# Holding on to a cupin: charge, grease and exposed backbone

How do you grip a surface that asks for three things at once? This site has a greasy patch that wants nonpolar side chains, a proline- and alanine-rich loop whose exposed backbone wants hydrogen-bond partners, and charged residues of both signs scattered around them. A side chain that pleases one neighbor can easily offend the next.

Our target is a bacterial cupin domain-containing protein, and the binder is an 87-residue helical minibinder. Nothing here was measured in a lab: the structures are modelled, and every effect is judged by how confident a structure prediction model is in the interface.

Target sequence: MGGTTLAHAASPGARAASQHLMVRPDDVRWGPPAAALPPGAQMAVIEGDPAAAGKLFTFRFRFPAGYRIPPHFHPADEHVTVLSGELLMGMGEKFDASKAQALPPGSFAVMPATLRHFAFTRQPTEVQIHAVGPWGITYVNPEDDPRNTATGGAGMQKQP

Starting binder: MREALEELLELIRRLARSVTRAAMERLNEFARRTPLDPEMRRLVDLIYLVAYLFYMAGPDRDPEDYRYYRRRMREFAREVRRRIRRQ

This is the structural model for those sequences.
Amino acid sequence: MGGTTLAHAASPGARAASQHLMVRPDDVRWGPPAAALPPGAQMAVIEGDPAAAGKLFTFRFRFPAGYRIPPHFHPADEHVTVLSGELLMGMGEKFDASKAQALPPGSFAVMPATLRHFAFTRQPTEVQIHAVGPWGITYVNPEDDPRNTATGGAGMQKQP
Amino acid sequence: MREALEELLELIRRLARSVTRAAMERLNEFARRTPLDPEMRRLVDLIYLVAYLFYMAGPDRDPEDYRYYRRRMREFAREVRRRIRRQ
């Protein structure tokens, strides 16, 4: 693909600053996330630099059905919008599906900095996340960190 | 520890010379198999995210951002080298 295919999808990094940005769904470039997340998800940076301290950024994630993110927290407030599918999200230090709330498309949530939460899906789900950098994730139980297990943690799909 | 940091340094240097999906995946494979303390794990996560941005910029599409992210990769390499020297 030549450069023209991405002509109005400016680099998502530090410099969309003096120009407007419009990103259509077909312009989004998906790839695997950092190893800090359980395997099976896809990530895209829509705008901003998630490594830049004090700067707003926008991620999207695609989760397969049966994806699980064990209890964890972030260093900054995380604003979550559900674009498609259904995100099940609960609060606390233990994964407990009975305490999760279902968030259909159009739902919005704020996970304040350091708030312990978990999430899972029962169907393919896409979300958008806004936060201030740098991005990070800390698992409540270190054994849940996908880098601490042979299979990469609890990200494997469970069938409904 | 020192061997892990030296491997990370080489991965960053390869990314700075030529960012590719294969090189980014090697970084993620390193992160999965290598025991690192939490501070280093967070650094590797950020290196991956900047590598993602570097890859998306591309030298022809966004040459200014491409040069910026290449500089960021080189900065990460210097940081890792400093940590090696403290070992």

Most of the starting contacts come from the binder's helix 3. L46, L49 and L53 cover nonpolar surface, Y48 and Y52 reach loop backbone, and R41 and D45 pair with the target's D145 and R147. From helix 2, N28 hydrogen-bonds to the backbone of the target's P33 and A35. At each step, swaps are made in the incumbent, meaning the best design so far.

## A16L, L46F and L49F

We begin with three swaps to larger nonpolar side chains: A16L in helix 1, and L46F and L49F in helix 3. Engineered into the incumbent, the trio is predicted to loosen binding to the target, so the incumbent stays. Yet the contacts look healthy. F46 still covers A51 and P134, and F49 keeps M43, P50, F59 and W135 while adding A34. Residue 16 touches nothing steadily either way. Perhaps the bulkier rings fit less comfortably, but the contacts don't show it.

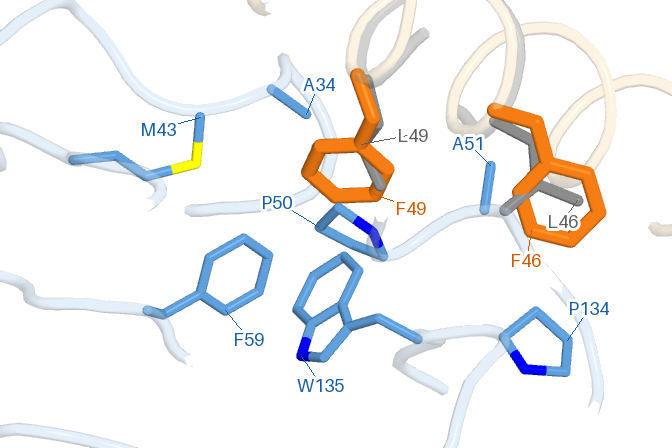
L46F and L49F near target residues A34, M43, P50, A51, F59, P134 and W135, with old side chains gray, new ones orange and the target blue. These views use one predicted model apiece and draw its polar contacts as dashes; only those that persist from model to model count as bonds in the text.

## R41N, L49E and Y69W

Next come R41N and L49E in helix 3, with Y69W in helix 4. In simulations of the complex, this variant is predicted to bind far less favorably than the incumbent, which stays. The model no longer settles on a believable placement, so there are no new contacts to read. Before the swaps, L49 sat among M43, P50, F59 and W135, while R41 paired with D145. A negative charge in that greasy pocket is a likely problem, though three swaps came together.

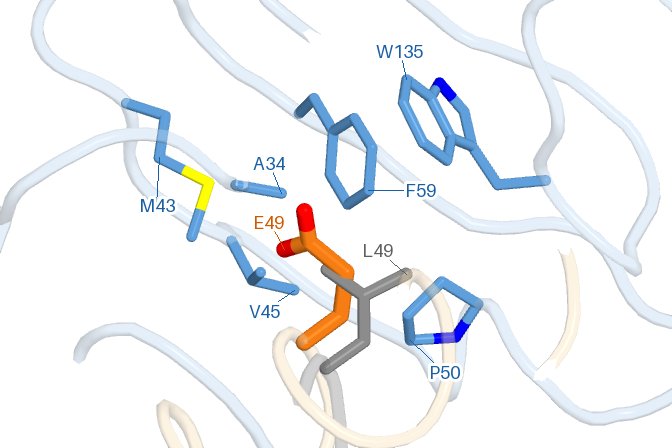
L49E near target residues A34, M43, V45, P50, F59 and W135.

## N28D and E64R

Now two changes of charge: N28D in helix 2 and E64R in helix 4. The interaction between target and variant is predicted to suffer badly, and the incumbent stays. Again the modelled pose falls apart. N28 had hydrogen-bonded to the backbone of P33 and A35, and E64 had formed a salt bridge with the target's R15. E64R sets positive against positive there, which plausibly hurts; N28D's share can't be separated.

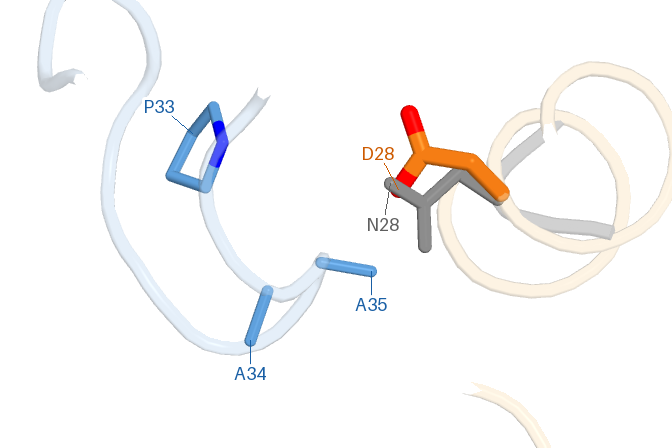
N28D near target residues P33, A34 and A35.

## R32D and R41V

This step pairs R32D in helix 2 with R41V in helix 3. With both in place, predicted affinity for the target will probably decrease sharply, so neither is carried forward. V41 makes no steady contact, where R41 had paired with D145 and hydrogen-bonded to N148. D32 now rests against N148, but the binder shifts and N28 loses its backbone hydrogen bonds to P33 and A35. Losing the charge at 41 is a reasonable suspect.

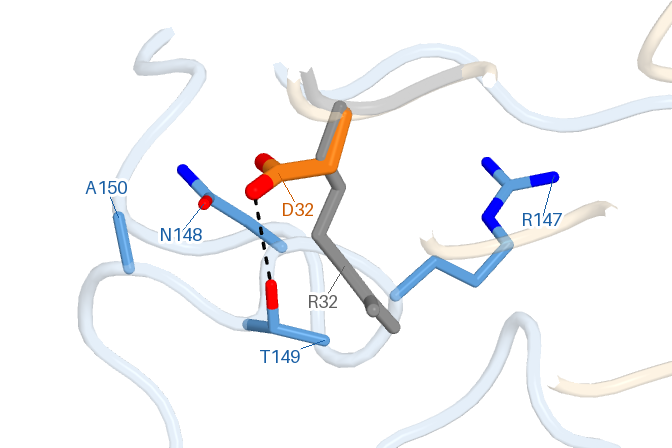
R32D near target residues R147, N148, T149 and A150, with the old binder laid onto the new pose.

## N28Q and Y52F

Here are two modest swaps, N28Q in helix 2 and Y52F in helix 3. Engineered into the incumbent, they are predicted to loosen binding, and the incumbent stays. Q28 makes only faint contact with A35 and R147. F52 can't replace the tyrosine's hydrogen bond to the backbone of R29, and it moves toward P32, P33 and A34 while keeping M43. The pose shifts too, costing R41 its salt bridge with D145. Lost polar contacts may explain the result, but not which swap is to blame.

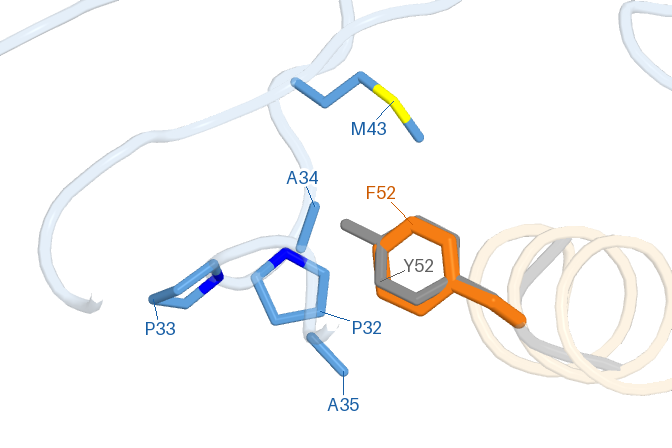
Y52F near target residues P32, P33, A34, A35 and M43, with the old binder laid onto the new pose.

## R41E, L49M and Y52V

All three swaps sit in helix 3: R41E, L49M and Y52V. In simulations, the variant is predicted to bind far less favorably than the incumbent, which we keep. M49 holds all of its leucine's neighbors. V52, however, keeps only M43, losing A44, V45 and the hydrogen bond to R29's backbone. At 41, a glutamate now faces D145, negative against negative, and that repulsion is probably part of the cost.

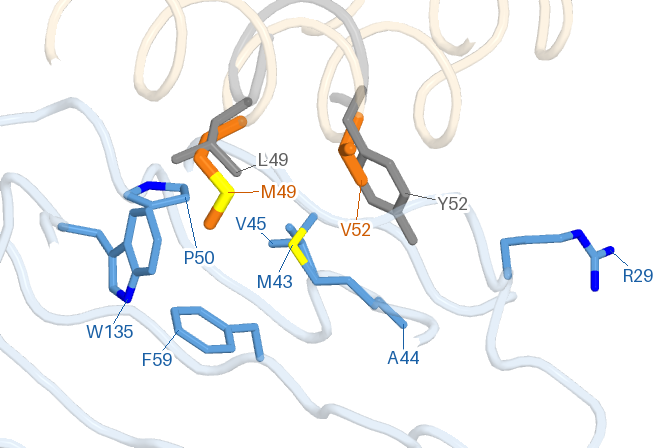
L49M and Y52V near target residues R29, M43, A44, V45, P50, F59 and W135.

## R21K and Y52W

We return to 52 with Y52W, alongside R21K in helix 2. The interaction with the target is predicted to be essentially unaffected, so the incumbent stays as it is. W52 gives up the hydrogen bond to R29's backbone and its packing on A44 and V45, but it keeps M43 and picks up W30 and G31. One large aromatic side chain may compensate for another here. R21 had only faint contacts, and K21 has none that are steady.

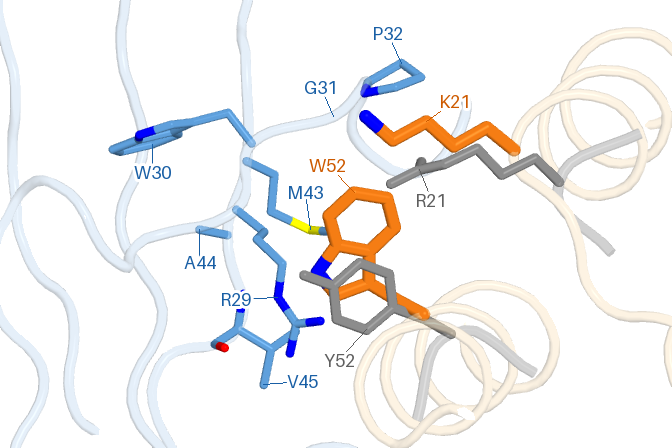
R21K and Y52W near target residues R29, W30, G31, P32, M43, A44 and V45.

## R42N and D65K

Next, R42N in helix 3 and D65K in helix 4. With this pair, predicted affinity for the target will probably increase, and both swaps are carried forward. That is a puzzle, because D65 had a salt bridge with the target's R15 and K65 has no steady contact at all. R42 only grazed P134, and N42 touches nothing steadily. The contacts don't explain the gain.

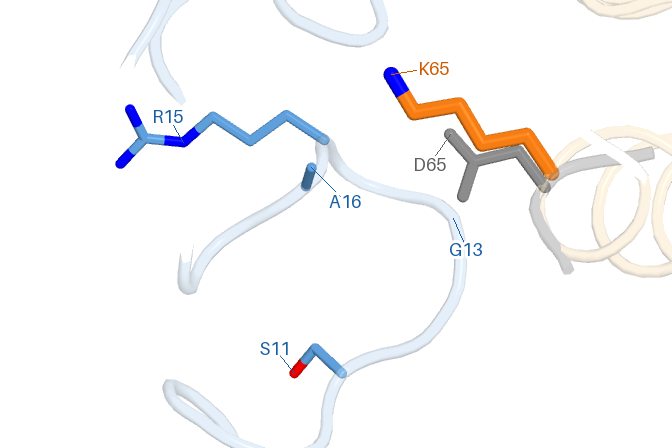
D65K near target residues S11, G13, R15 and A16.

## L46Q, V50I and L53I

On this new incumbent we try L46Q, V50I and L53I, all in helix 3. Together they are predicted to loosen binding by a wide margin, and the incumbent stays. Q46 keeps A51 but loses P134. I50 gains A51, and I53 trades V45 for P12, G13 and P50 while keeping D49. The pose shifts, and D45 comes away from W135. A polar side chain at 46 suits its nonpolar neighbors poorly, which may contribute.

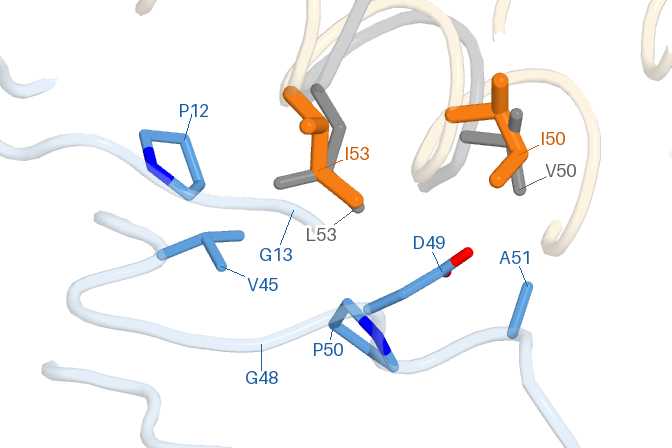
V50I and L53I near target residues P12, G13, V45, G48, D49, P50 and A51.

## A31W and D45L

This step combines A31W in helix 2 with D45L in helix 3. In simulations, the variant is predicted to bind far less favorably than the incumbent, which remains. No trustworthy pose survives. D45 had packed on W135 and formed a salt bridge with the target's R147; leucine, being uncharged, can't replace that pairing. The bulk added at 31, once a small residue near A35 and R147, could matter as well.

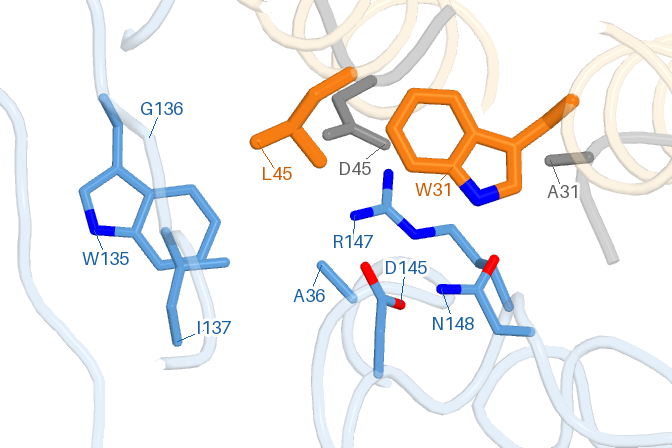
A31W and D45L near target residues A36, W135, G136, I137, D145, R147 and N148.

## L46K and Y69F

Position 46 comes up again with L46K, joined by Y69F in helix 4. The interaction is predicted to suffer heavily, and neither swap is kept. K46 loses both A51 and P134, D45 leaves W135, and Y48 leaves P32. Y52 does gain a hydrogen bond to G31's backbone. Y69 had only a faint touch on D49, so the likelier culprit is a charged side chain placed against nonpolar surface.

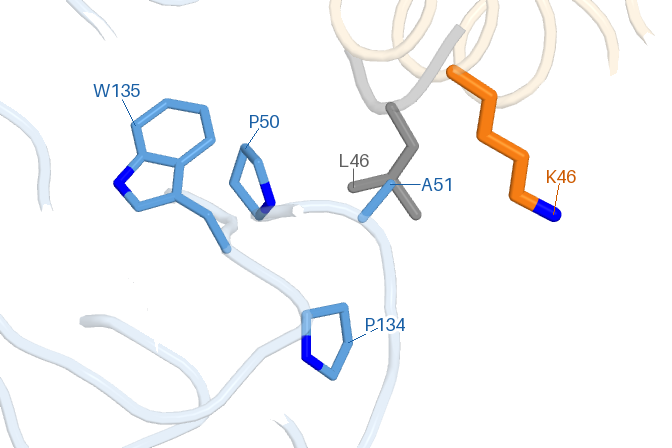
L46K near target residues P50, A51, P134 and W135.

## Y48F and Y69W

Now Y48F in helix 3, with Y69W in helix 4. Predicted affinity will probably decrease, and the incumbent stays. F48 still packs on P32, P33 and A34, but the hydrogen bond to P32's backbone is gone. Nearby, Y52 switches its hydrogen bond from R29's backbone to G31's. The missing hydroxyl at 48 is a plausible cost, although Y69W also loses a faint contact with D49.

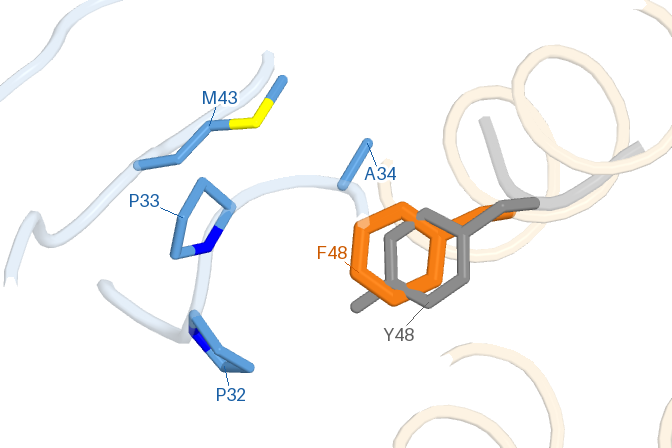
Y48F near target residues P32, P33, A34 and M43.

## M24L, N28Q and L53T

N28Q is back, this time with M24L in helix 2 and L53T in helix 3. Engineered into the incumbent, the trio is predicted to tighten binding, and all three swaps are carried forward. Q28 keeps the hydrogen bond to P33's backbone but drops A35. T53 retains only a faint touch on V45, and residue 24 has no steady contact before or after. As the pose shifts, N42 gains G136 and hydrogen bonds to R147 and I137's backbone. Those new polar contacts may outweigh the losses.

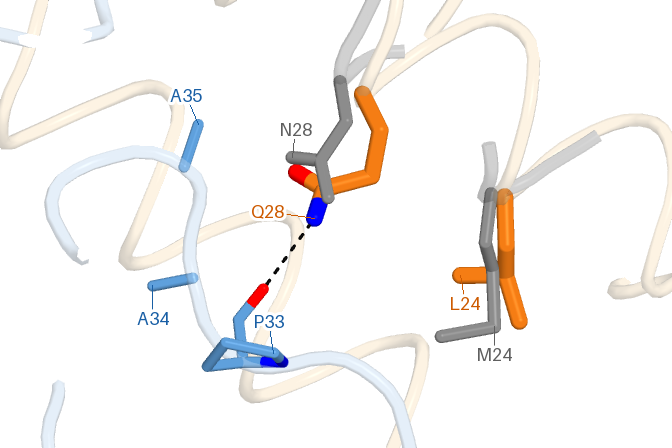
M24L and N28Q near target residues P33, A34 and A35.

## R41N, L46G and M56P

Three helix 3 swaps come next: R41N, L46G and M56P. In simulations, this variant is predicted to bind less favorably than the incumbent, which stays. N41 still packs on R147 but loses the salt bridge with D145 and the hydrogen bond to N148. G46 barely grazes A51, where leucine had covered P50, A51 and W135. P56 loses its backbone hydrogen bond to R29. Lost charge and lost nonpolar bulk both fit the result, and the bundle can't rank them.

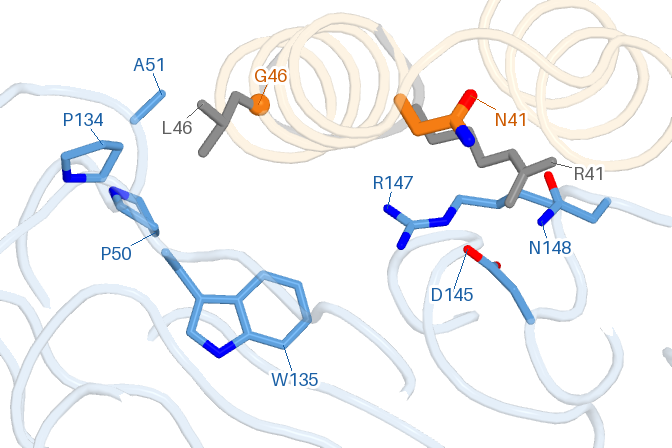
R41N and L46G near target residues P50, A51, P134, W135, D145, R147 and N148.

## R33S and Y69F

Y69F returns, now with R33S in helix 2. The interaction is predicted to be practically unaffected, and the incumbent stays. R33 had only brushed T149 and A150, and S33 makes no steady contact. Neither Y69 nor F69 has a steady partner in this pose. With so little contact to lose, a flat outcome makes sense.

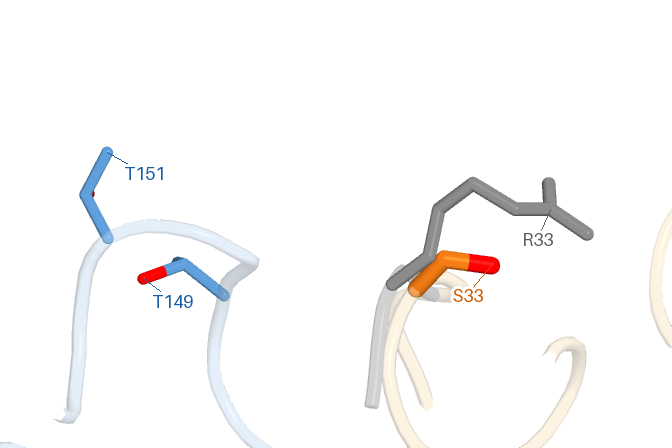
R33S near target residues T149 and T151.

## D37P and Y52F

Finally, D37P in a loop and Y52F in helix 3. Predicted affinity for the target will probably stay put, so the incumbent stands. Residue 37 touches nothing steadily in either form. F52 keeps G31, drops P32, and gains M43 and V45. In this pose Y52 had no hydrogen bond to lose, which may be why removing its hydroxyl costs so little.

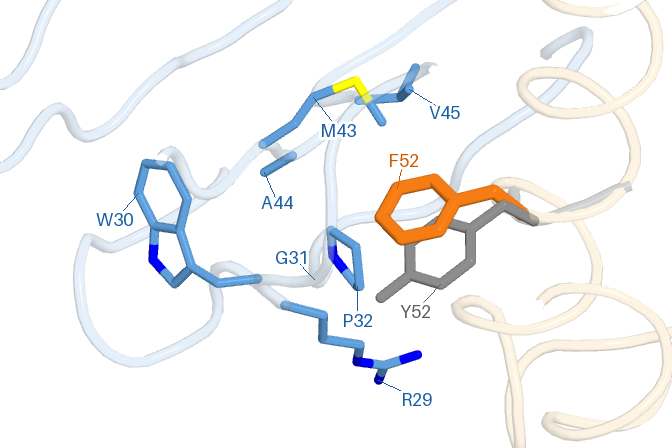
Y52F near target residues R29, W30, G31, P32, M43, A44 and V45.

## The design left standing

The overall best is the design that took on M24L, N28Q and L53T, on top of R42N and D65K. It is predicted to be far better than the start, with a confident modelled interface.

Final binder: MREALEELLELIRRLARSVTRAALERLQEFARRTPLDPEMRNLVDLIYLVAYTFYMAGPDRDPEKYRYYRRRMREFAREVRRRIRRQ

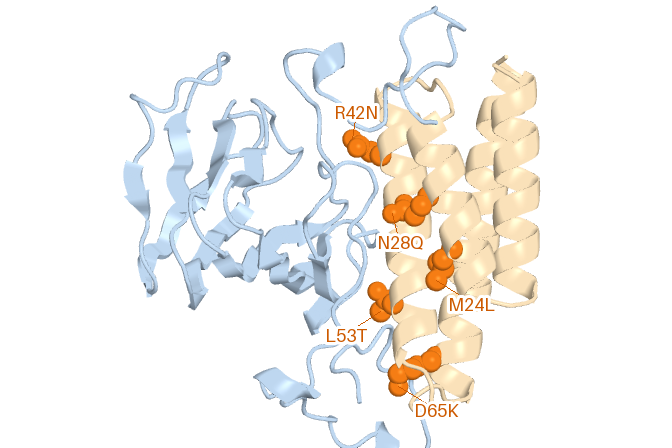
The whole final complex, with the target pale blue, the binder pale orange and the side chains that differ from the start as orange spheres.

## What this target wants from a binder

The predictions favor a helix 3 that alternates charge and grease. Keep arginine at 41, facing D145 and N148: asparagine, valine and glutamate all appear only in losing combinations. Keep an acid at 45 to pair with R147.

Leucine is the safest choice at 46, against P50, A51 and W135; phenylalanine, glutamine, lysine and glycine all came in weaker variants. Leucine also serves 49, in the pocket of M43, P50, F59 and W135. Avoid a charge there, and don't assume that a larger side chain helps.

For the loop, favor tyrosine at 48, which combines packing with a hydrogen bond to P32's backbone. Position 52 seems to want an aromatic, but which one depends on the pose. At 28, an uncharged polar side chain can reach P33's backbone, though glutamine fared well in one combination and poorly in another. Asparagine at 42 earns its contacts only in the final pose.

From helix 4, Y68 and R72 engage D49, while R72 and F76 pack on A51. Be wary of placing a positive charge at 64, near R15. Because swaps always came in groups, these remain computed tendencies, not isolated effects.